The target was a y4mF family transcriptional regulator from Nocardia, or possibly one domain of it. Its site spanned helices and loops rich in arginine, glutamine, serine and threonine.

The target sequence: MPVSRTVISGFDPAALAAAMDRAGFDVSALVRRSRVGKSTIQHWLGGTRRPQIHQLAKVAEALEVKLSDLIVVAPEARMLSYYRNIRGCTQVDIATAAGLPTSTVSTIERGELLSLTDAVVTKLAAALEISEAEFRDAYRRTQDRPPGTPA

The starting design, a 71-residue minibinder: HLTPKQRDIIDFLQKFGYFDNLGVEDPAEFLTESELAEFIEIADYYESRGYTPNDPEYQDKIDELFDEILD

Predicted structure:
Amino acid sequence: MPVSRTVISGFDPAALAAAMDRAGFDVSALVRRSRVGKSTIQHWLGGTRRPQIHQLAKVAEALEVKLSDLIVVAPEARMLSYYRNIRGCTQVDIATAAGLPTSTVSTIERGELLSLTDAVVTKLAAALEISEAEFRDAYRRTQDRPPGTPA
Amino acid sequence: HLTPKQRDIIDFLQKFGYFDNLGVEDPAEFLTESELAEFIEIADYYESRGYTPNDPEYQDKIDELFDEILD
Repeated sequence: MPVSRTVISGFDPAALAAAMDRAGFDVSALVRRSRVGKSTIQHWLGGTRRPQIHQLAKVAEALEVKLSDLIVVAPEARMLSYYRNIRGCTQVDIATAAGLPTSTVSTIERGELLSLTDAVVTKLAAALEISEAEFRDAYRRTQDRPPGTPA
Repeated sequence: HLTPKQRDIIDFLQKFGYFDNLGVEDPAEFLTESELAEFIEIADYYESRGYTPNDPEYQDKIDELFDEILD
């Protein structure tokens, strides 16, 4: 059975299509404005390829929408990766801003770090531009996520 | 032991977030030697022609290969 590996962590192909309609862009126009390839955009619209955040950010900029318009997650389901993704940042970007190893950020986003020091929470919450309380809530949701739910 | 070229490819993919949502513990162990060789071929082809990673044709090729690996 084929498994779609291209629909990830709240990216909404219908939201992309709607944003394109509102902007008056067909695929060719979006390619020219965003400099993201045609095959990539078509696969995103079809739900058959997972967006890389640096490319999705270019598309959001071209359409003059926020990343949170294209990455649609109910507030009670928002995990740490959501807050990084809506900022258009990779794990490397957040790790650099927080002064932490990228592997530490990755482990935290998987919910696998056994204990979080207050210093780590302070640095990561600041880099993600959320409160420490919101950070801890998002971390708990990551740890408690249902089976099969991507972190 | 990764060669310098293999390390460069892994660093590039990690920098652009290719591993971010896959639950990958160690990017260096995620890709096989054969898969790394394929990325190196793509990088060599485009970079020798003056492309940068921001060029859409280059990005499409990287994304296509990465998607095939995940299948």

Every structure and every effect on binding here was computed, and none was measured.

At the outset, the binder's K15 to L22, ending helix 1 and entering a loop, met target residues including Q52, H54 and R84. Helix 3 ran from target R35, past T40, to R5. Each step mutated the best design so far, the parent sequence.

The first step, L70→Q, left predicted binding about the same. Leucine, late in helix 3, had hydrogen bonded to target R5 through its backbone. Glutamine rested against R5 instead, while binder L22 lost touch with target R50. The parent sequence stood.

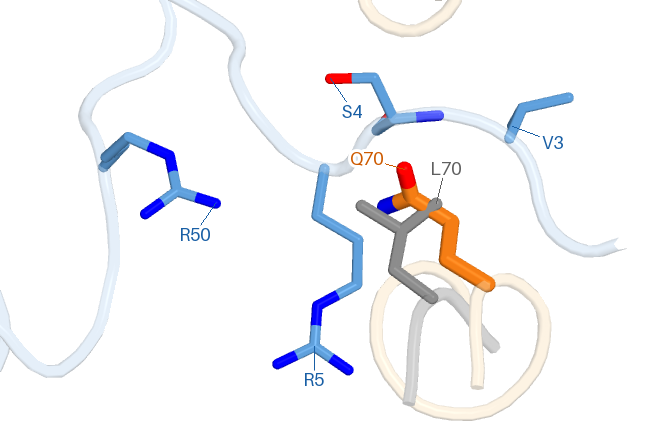
L70→Q near target R5 and R50, with the old side chain gray, the new one orange and target residues blue. These views use one predicted model apiece and draw its polar contacts as dashes; some don't hold up in repeat predictions, and the text doesn't count them.

K15→F with G17→R gave a poorer predicted binder. The backbone of K15 had bonded to target T90, and G17 had grazed target Q52 and T90. The variant could not be placed reliably; perhaps the loop needed glycine's flexibility, but neither mutation was tested alone.

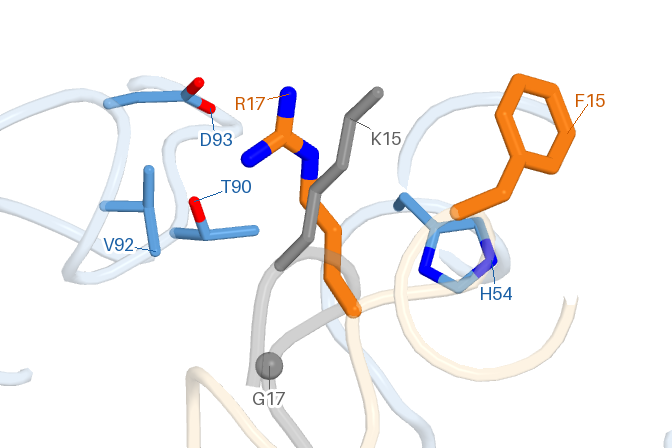
K15→F and G17→R near target H54, T90 and V92.

Pairing N21→Y with D67→V also made a poorer predicted binder. Loop residue N21 had lightly touched the target around R50 and R84, and D67 in helix 3 had brushed target R49. No dependable pose emerged, and such faint contacts explained little.

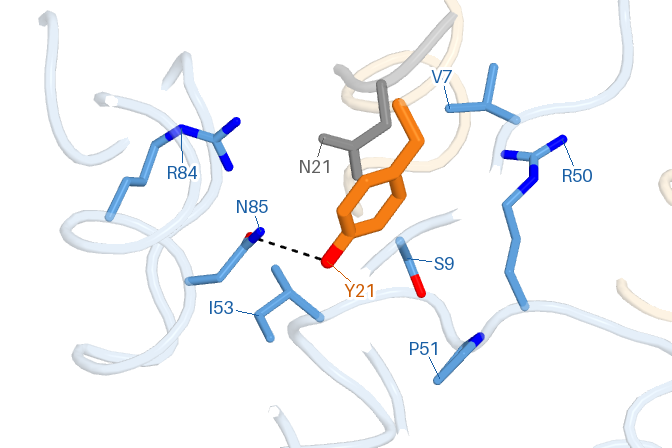
N21→Y near target R50, R84 and N85.

E25→A and E64→D produced a better predicted binder, and both were kept. Loop position 25 only grazed target R110 either way. In helix 3, E64 had lacked a steady partner, whereas aspartate hydrogen bonded to target S39 and formed a salt bridge with target R49. Binder D60 also gained a bond to the backbone of target T40. The shorter acid probably placed its charge better, although alanine may have contributed.

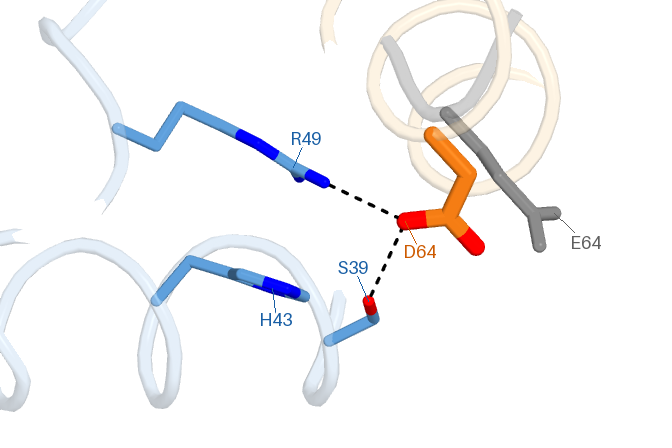
E64→D near target S39, H43 and R49.

With D71→F, the design became a poorer predicted binder. The terminal aspartate had formed a salt bridge with target R5, which phenylalanine could not replace, a likely reason the pose became uncertain.

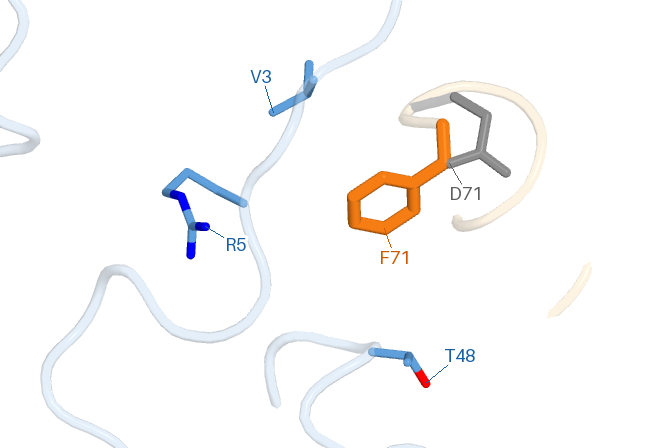
D71→F near target V3, R5 and T48.

F16→L made a comparable predicted binder and was not kept. Both side chains lay against target H54 from helix 1, though leucine lost the backbone hydrogen bond to it. An aromatic ring seemed dispensable here.

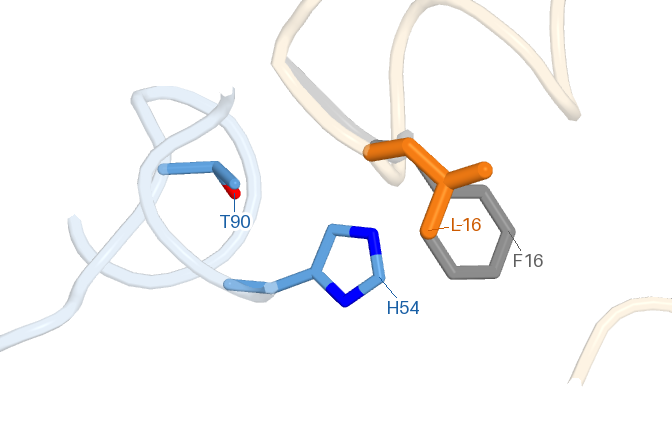
F16→L near target H54 and T90.

F16→T with Q59→W yielded a far poorer predicted binder. F16 had contacted target H54, and Q59 in helix 3 had hydrogen bonded to target Q55. Threonine may have offered too little surface, or tryptophan too much bulk; the variant had no trustworthy pose to inspect.

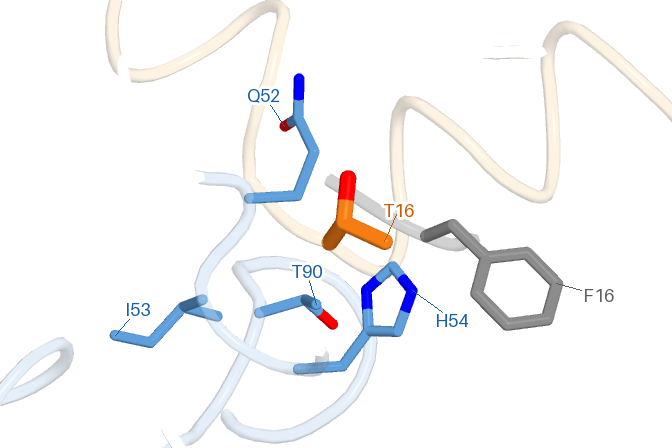
F16→T, laid onto the earlier design's pose, near target Q52, H54 and T90.

D67→Y gave a better predicted binder and entered the parent sequence. Aspartate's salt bridge to target R5 gave way to tyrosine lying against target R49 and hydrogen bonding to the backbone of target R50. A broad ring with a polar tip could do both jobs. That apparently outweighed further losses: binder F16's packing with target H54, and hydrogen bonds from binder D20 and D63 to target Q91 and T40, respectively.

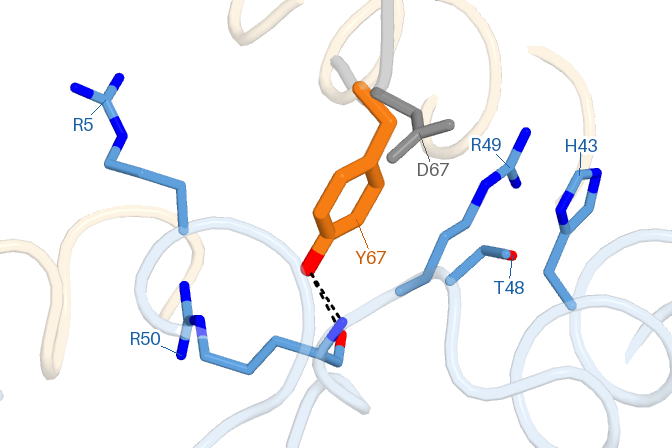
D67→Y near target R5, R49 and R50.

Combining G17→K with D60→Q made a far poorer predicted binder. G17 had only skimmed the target, but D60 in helix 3 had hydrogen bonded to the backbone of target K38, S39 and T40, and to T40's side chain. Exposed amides at the start of a helix typically welcome a short, negative side chain. Glutamine was longer and neutral, which may explain the lack of a settled pose, though the lysine could also have hurt.

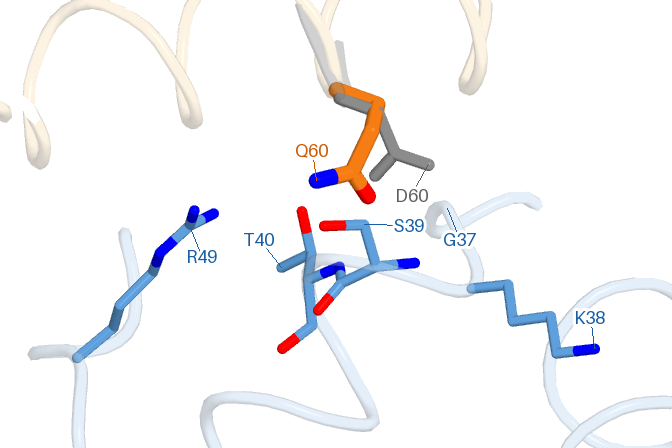
D60→Q, laid onto the earlier design's pose, near target K38, S39 and T40.

The Q59→K and D60→L variant was likewise a much poorer predicted binder, with no reliable placement. Leucine could not reproduce aspartate's hydrogen bonds, and lysine replaced the partner of target Q55 with a positive charge facing an already basic site. Either could have mattered.

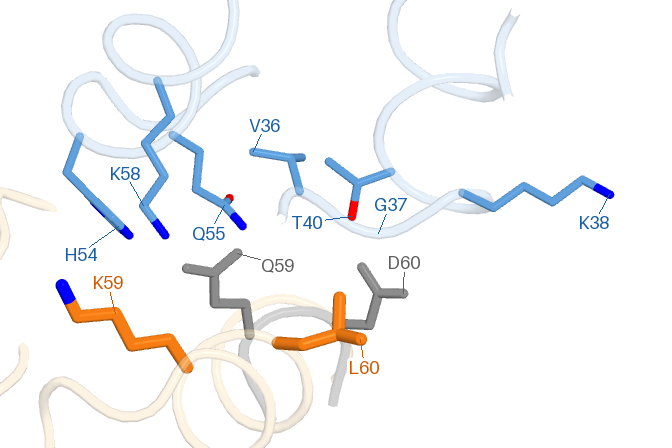
Q59→K and D60→L near target G37, T40, Q55 and K58.

Y67→E resulted in a poorer predicted binder. Glutamate still lay against target R49 but lost the bond to target R50's backbone. Despite some gains elsewhere, binder D63 lost its salt bridge to target R49, and binder V24 its bond to target R110. Complementary charge alone seemed insufficient at position 67.

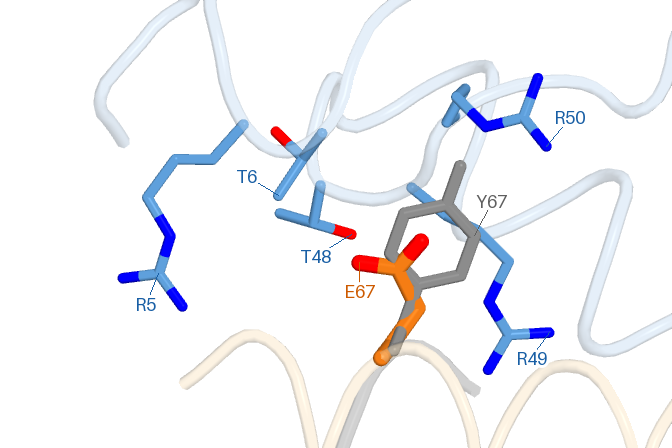
Y67→E near target R5, R49 and R50.

N21→Y, now alone, made a better predicted binder and was carried forward. Asparagine had bonded to the backbone of target A151; tyrosine instead leaned on target R50, plausibly because a flat ring suits arginine. Binder F16 gained packing with target Q52, while binder L22 and V24 let go of target R50 and R110. This cast suspicion on D67→V in the earlier pairing, although the parent sequence had since changed.

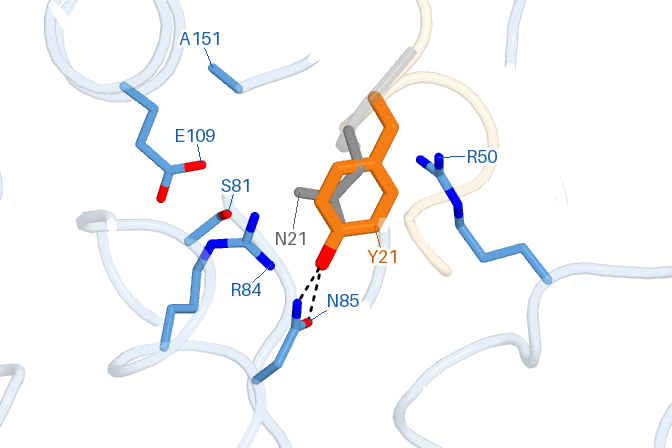
N21→Y near target R50, R84 and A151.

After N54→E, predicted binding was essentially unchanged, and the parent sequence stayed. Both loop residues merely brushed target R35 and K58, so the added charge found no firm partner.

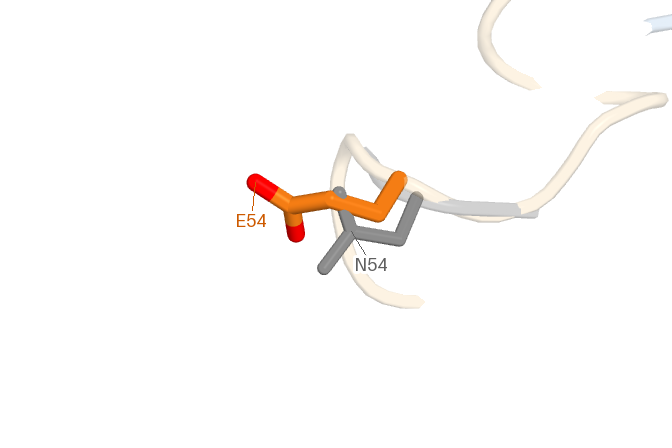
N54→E, with no target residue close enough to be drawn.

N54→M with D60→V gave a far poorer predicted binder that could not be positioned with confidence. N54 had been peripheral, whereas valine removed the carboxylate bonded to target K38, S39 and T40. Every replacement of D60 had now fared very badly, strongly suggesting an anchor, though each came with a second mutation.

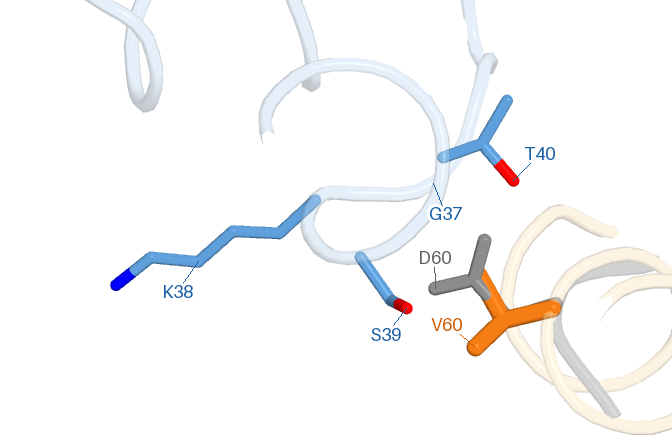
D60→V, laid onto the earlier design's pose, near target G37, K38, S39 and T40.

Y67→V by itself made a far poorer predicted binder, leaving no credible pose. Valine was presumably too short to cover target R49, and it had no hydroxyl for target R50's backbone. Its branched shape may also have suited helix 3 badly.

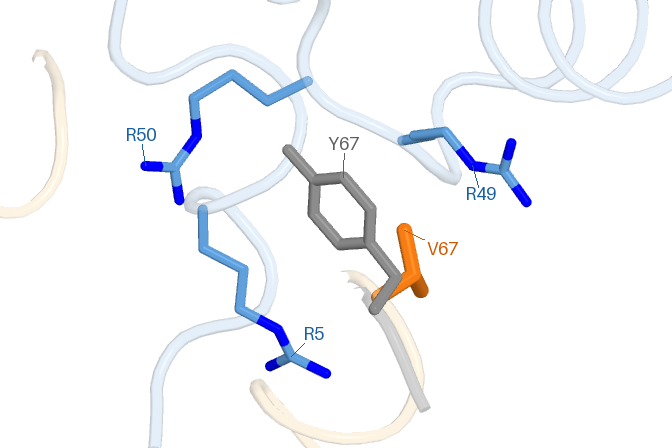
Y67→V near target R5, R49 and R50.

Together, L31→F and Q59→L gave a better predicted binder, and both were retained. Loop position 31 had no steady target contact before or after. At 59, a hydrogen bond to target Q55 became packing against it. Nearby, binder N54 gained a backbone bond to target R35 and binder P56 reached target V36, while binder D60 stopped packing against target S39. Leucine may have seated the helix better, but an indirect effect of F31 remained possible.

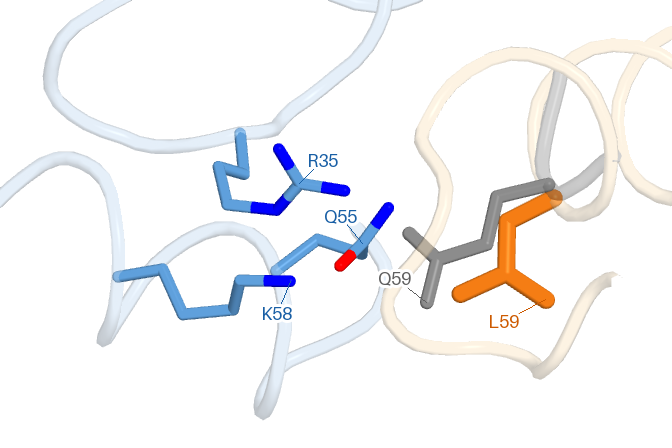
Q59→L near target R35, Q55 and K58.

D64→E with D71→G produced a far poorer predicted binder. Glutamate lost the bond to target S39 and the salt bridge to target R49, which it now only grazed. Glycine gave up the salt bridge to target R5, and binder F16 lost its hold on target Q52 as binder Y21 moved against it. The result fitted the earlier preference for aspartate at both positions, without separating their effects.

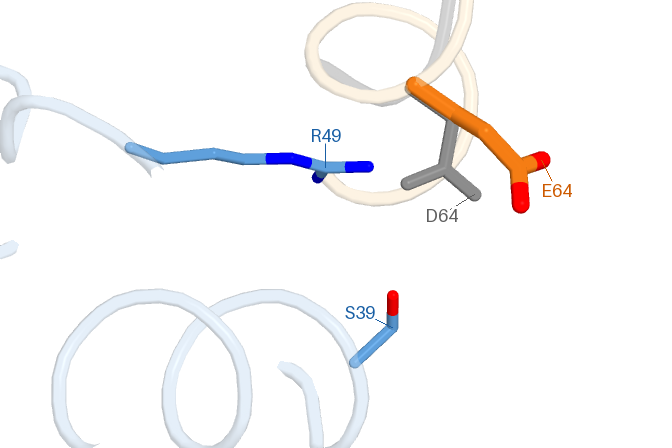
D64→E near target S39 and R49.

The best design was therefore the one from the L31→F and Q59→L step, which also carried N21→Y, E25→A, E64→D and D67→Y. It was a far better predicted binder than the start, with a confidently modelled interface.

Its sequence: HLTPKQRDIIDFLQKFGYFDYLGVADPAEFFTESELAEFIEIADYYESRGYTPNDPEYLDKIDDLFYEILD

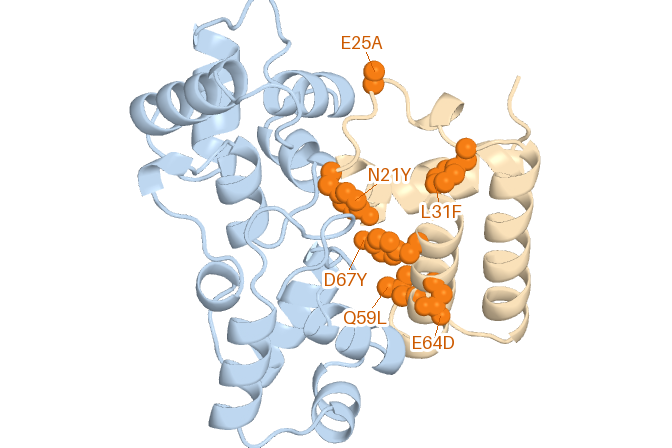
The final complex, with the target pale blue, the binder pale orange and side chains that differ from the start as orange spheres.

For this target, the predictions favored short acids along and just beyond the binder's helix 3: D60 at target T40, D64 between target S39 and R49, and D71 at target R5. Binder D20, D55 and D63 added salt bridges to target R84, R35 and R49, though they were never varied. The predictions also favored tyrosines at binder positions 67 and 21, against target R49 and R50, a sizeable hydrophobic residue at 16 and, alongside F31, leucine at 59 against target Q55. They disfavored valine or an acid at 67 and phenylalanine at 71. On the evidence of paired mutations, they also argued against replacing D60, lengthening D64 or putting a long, positive side chain in place of G17.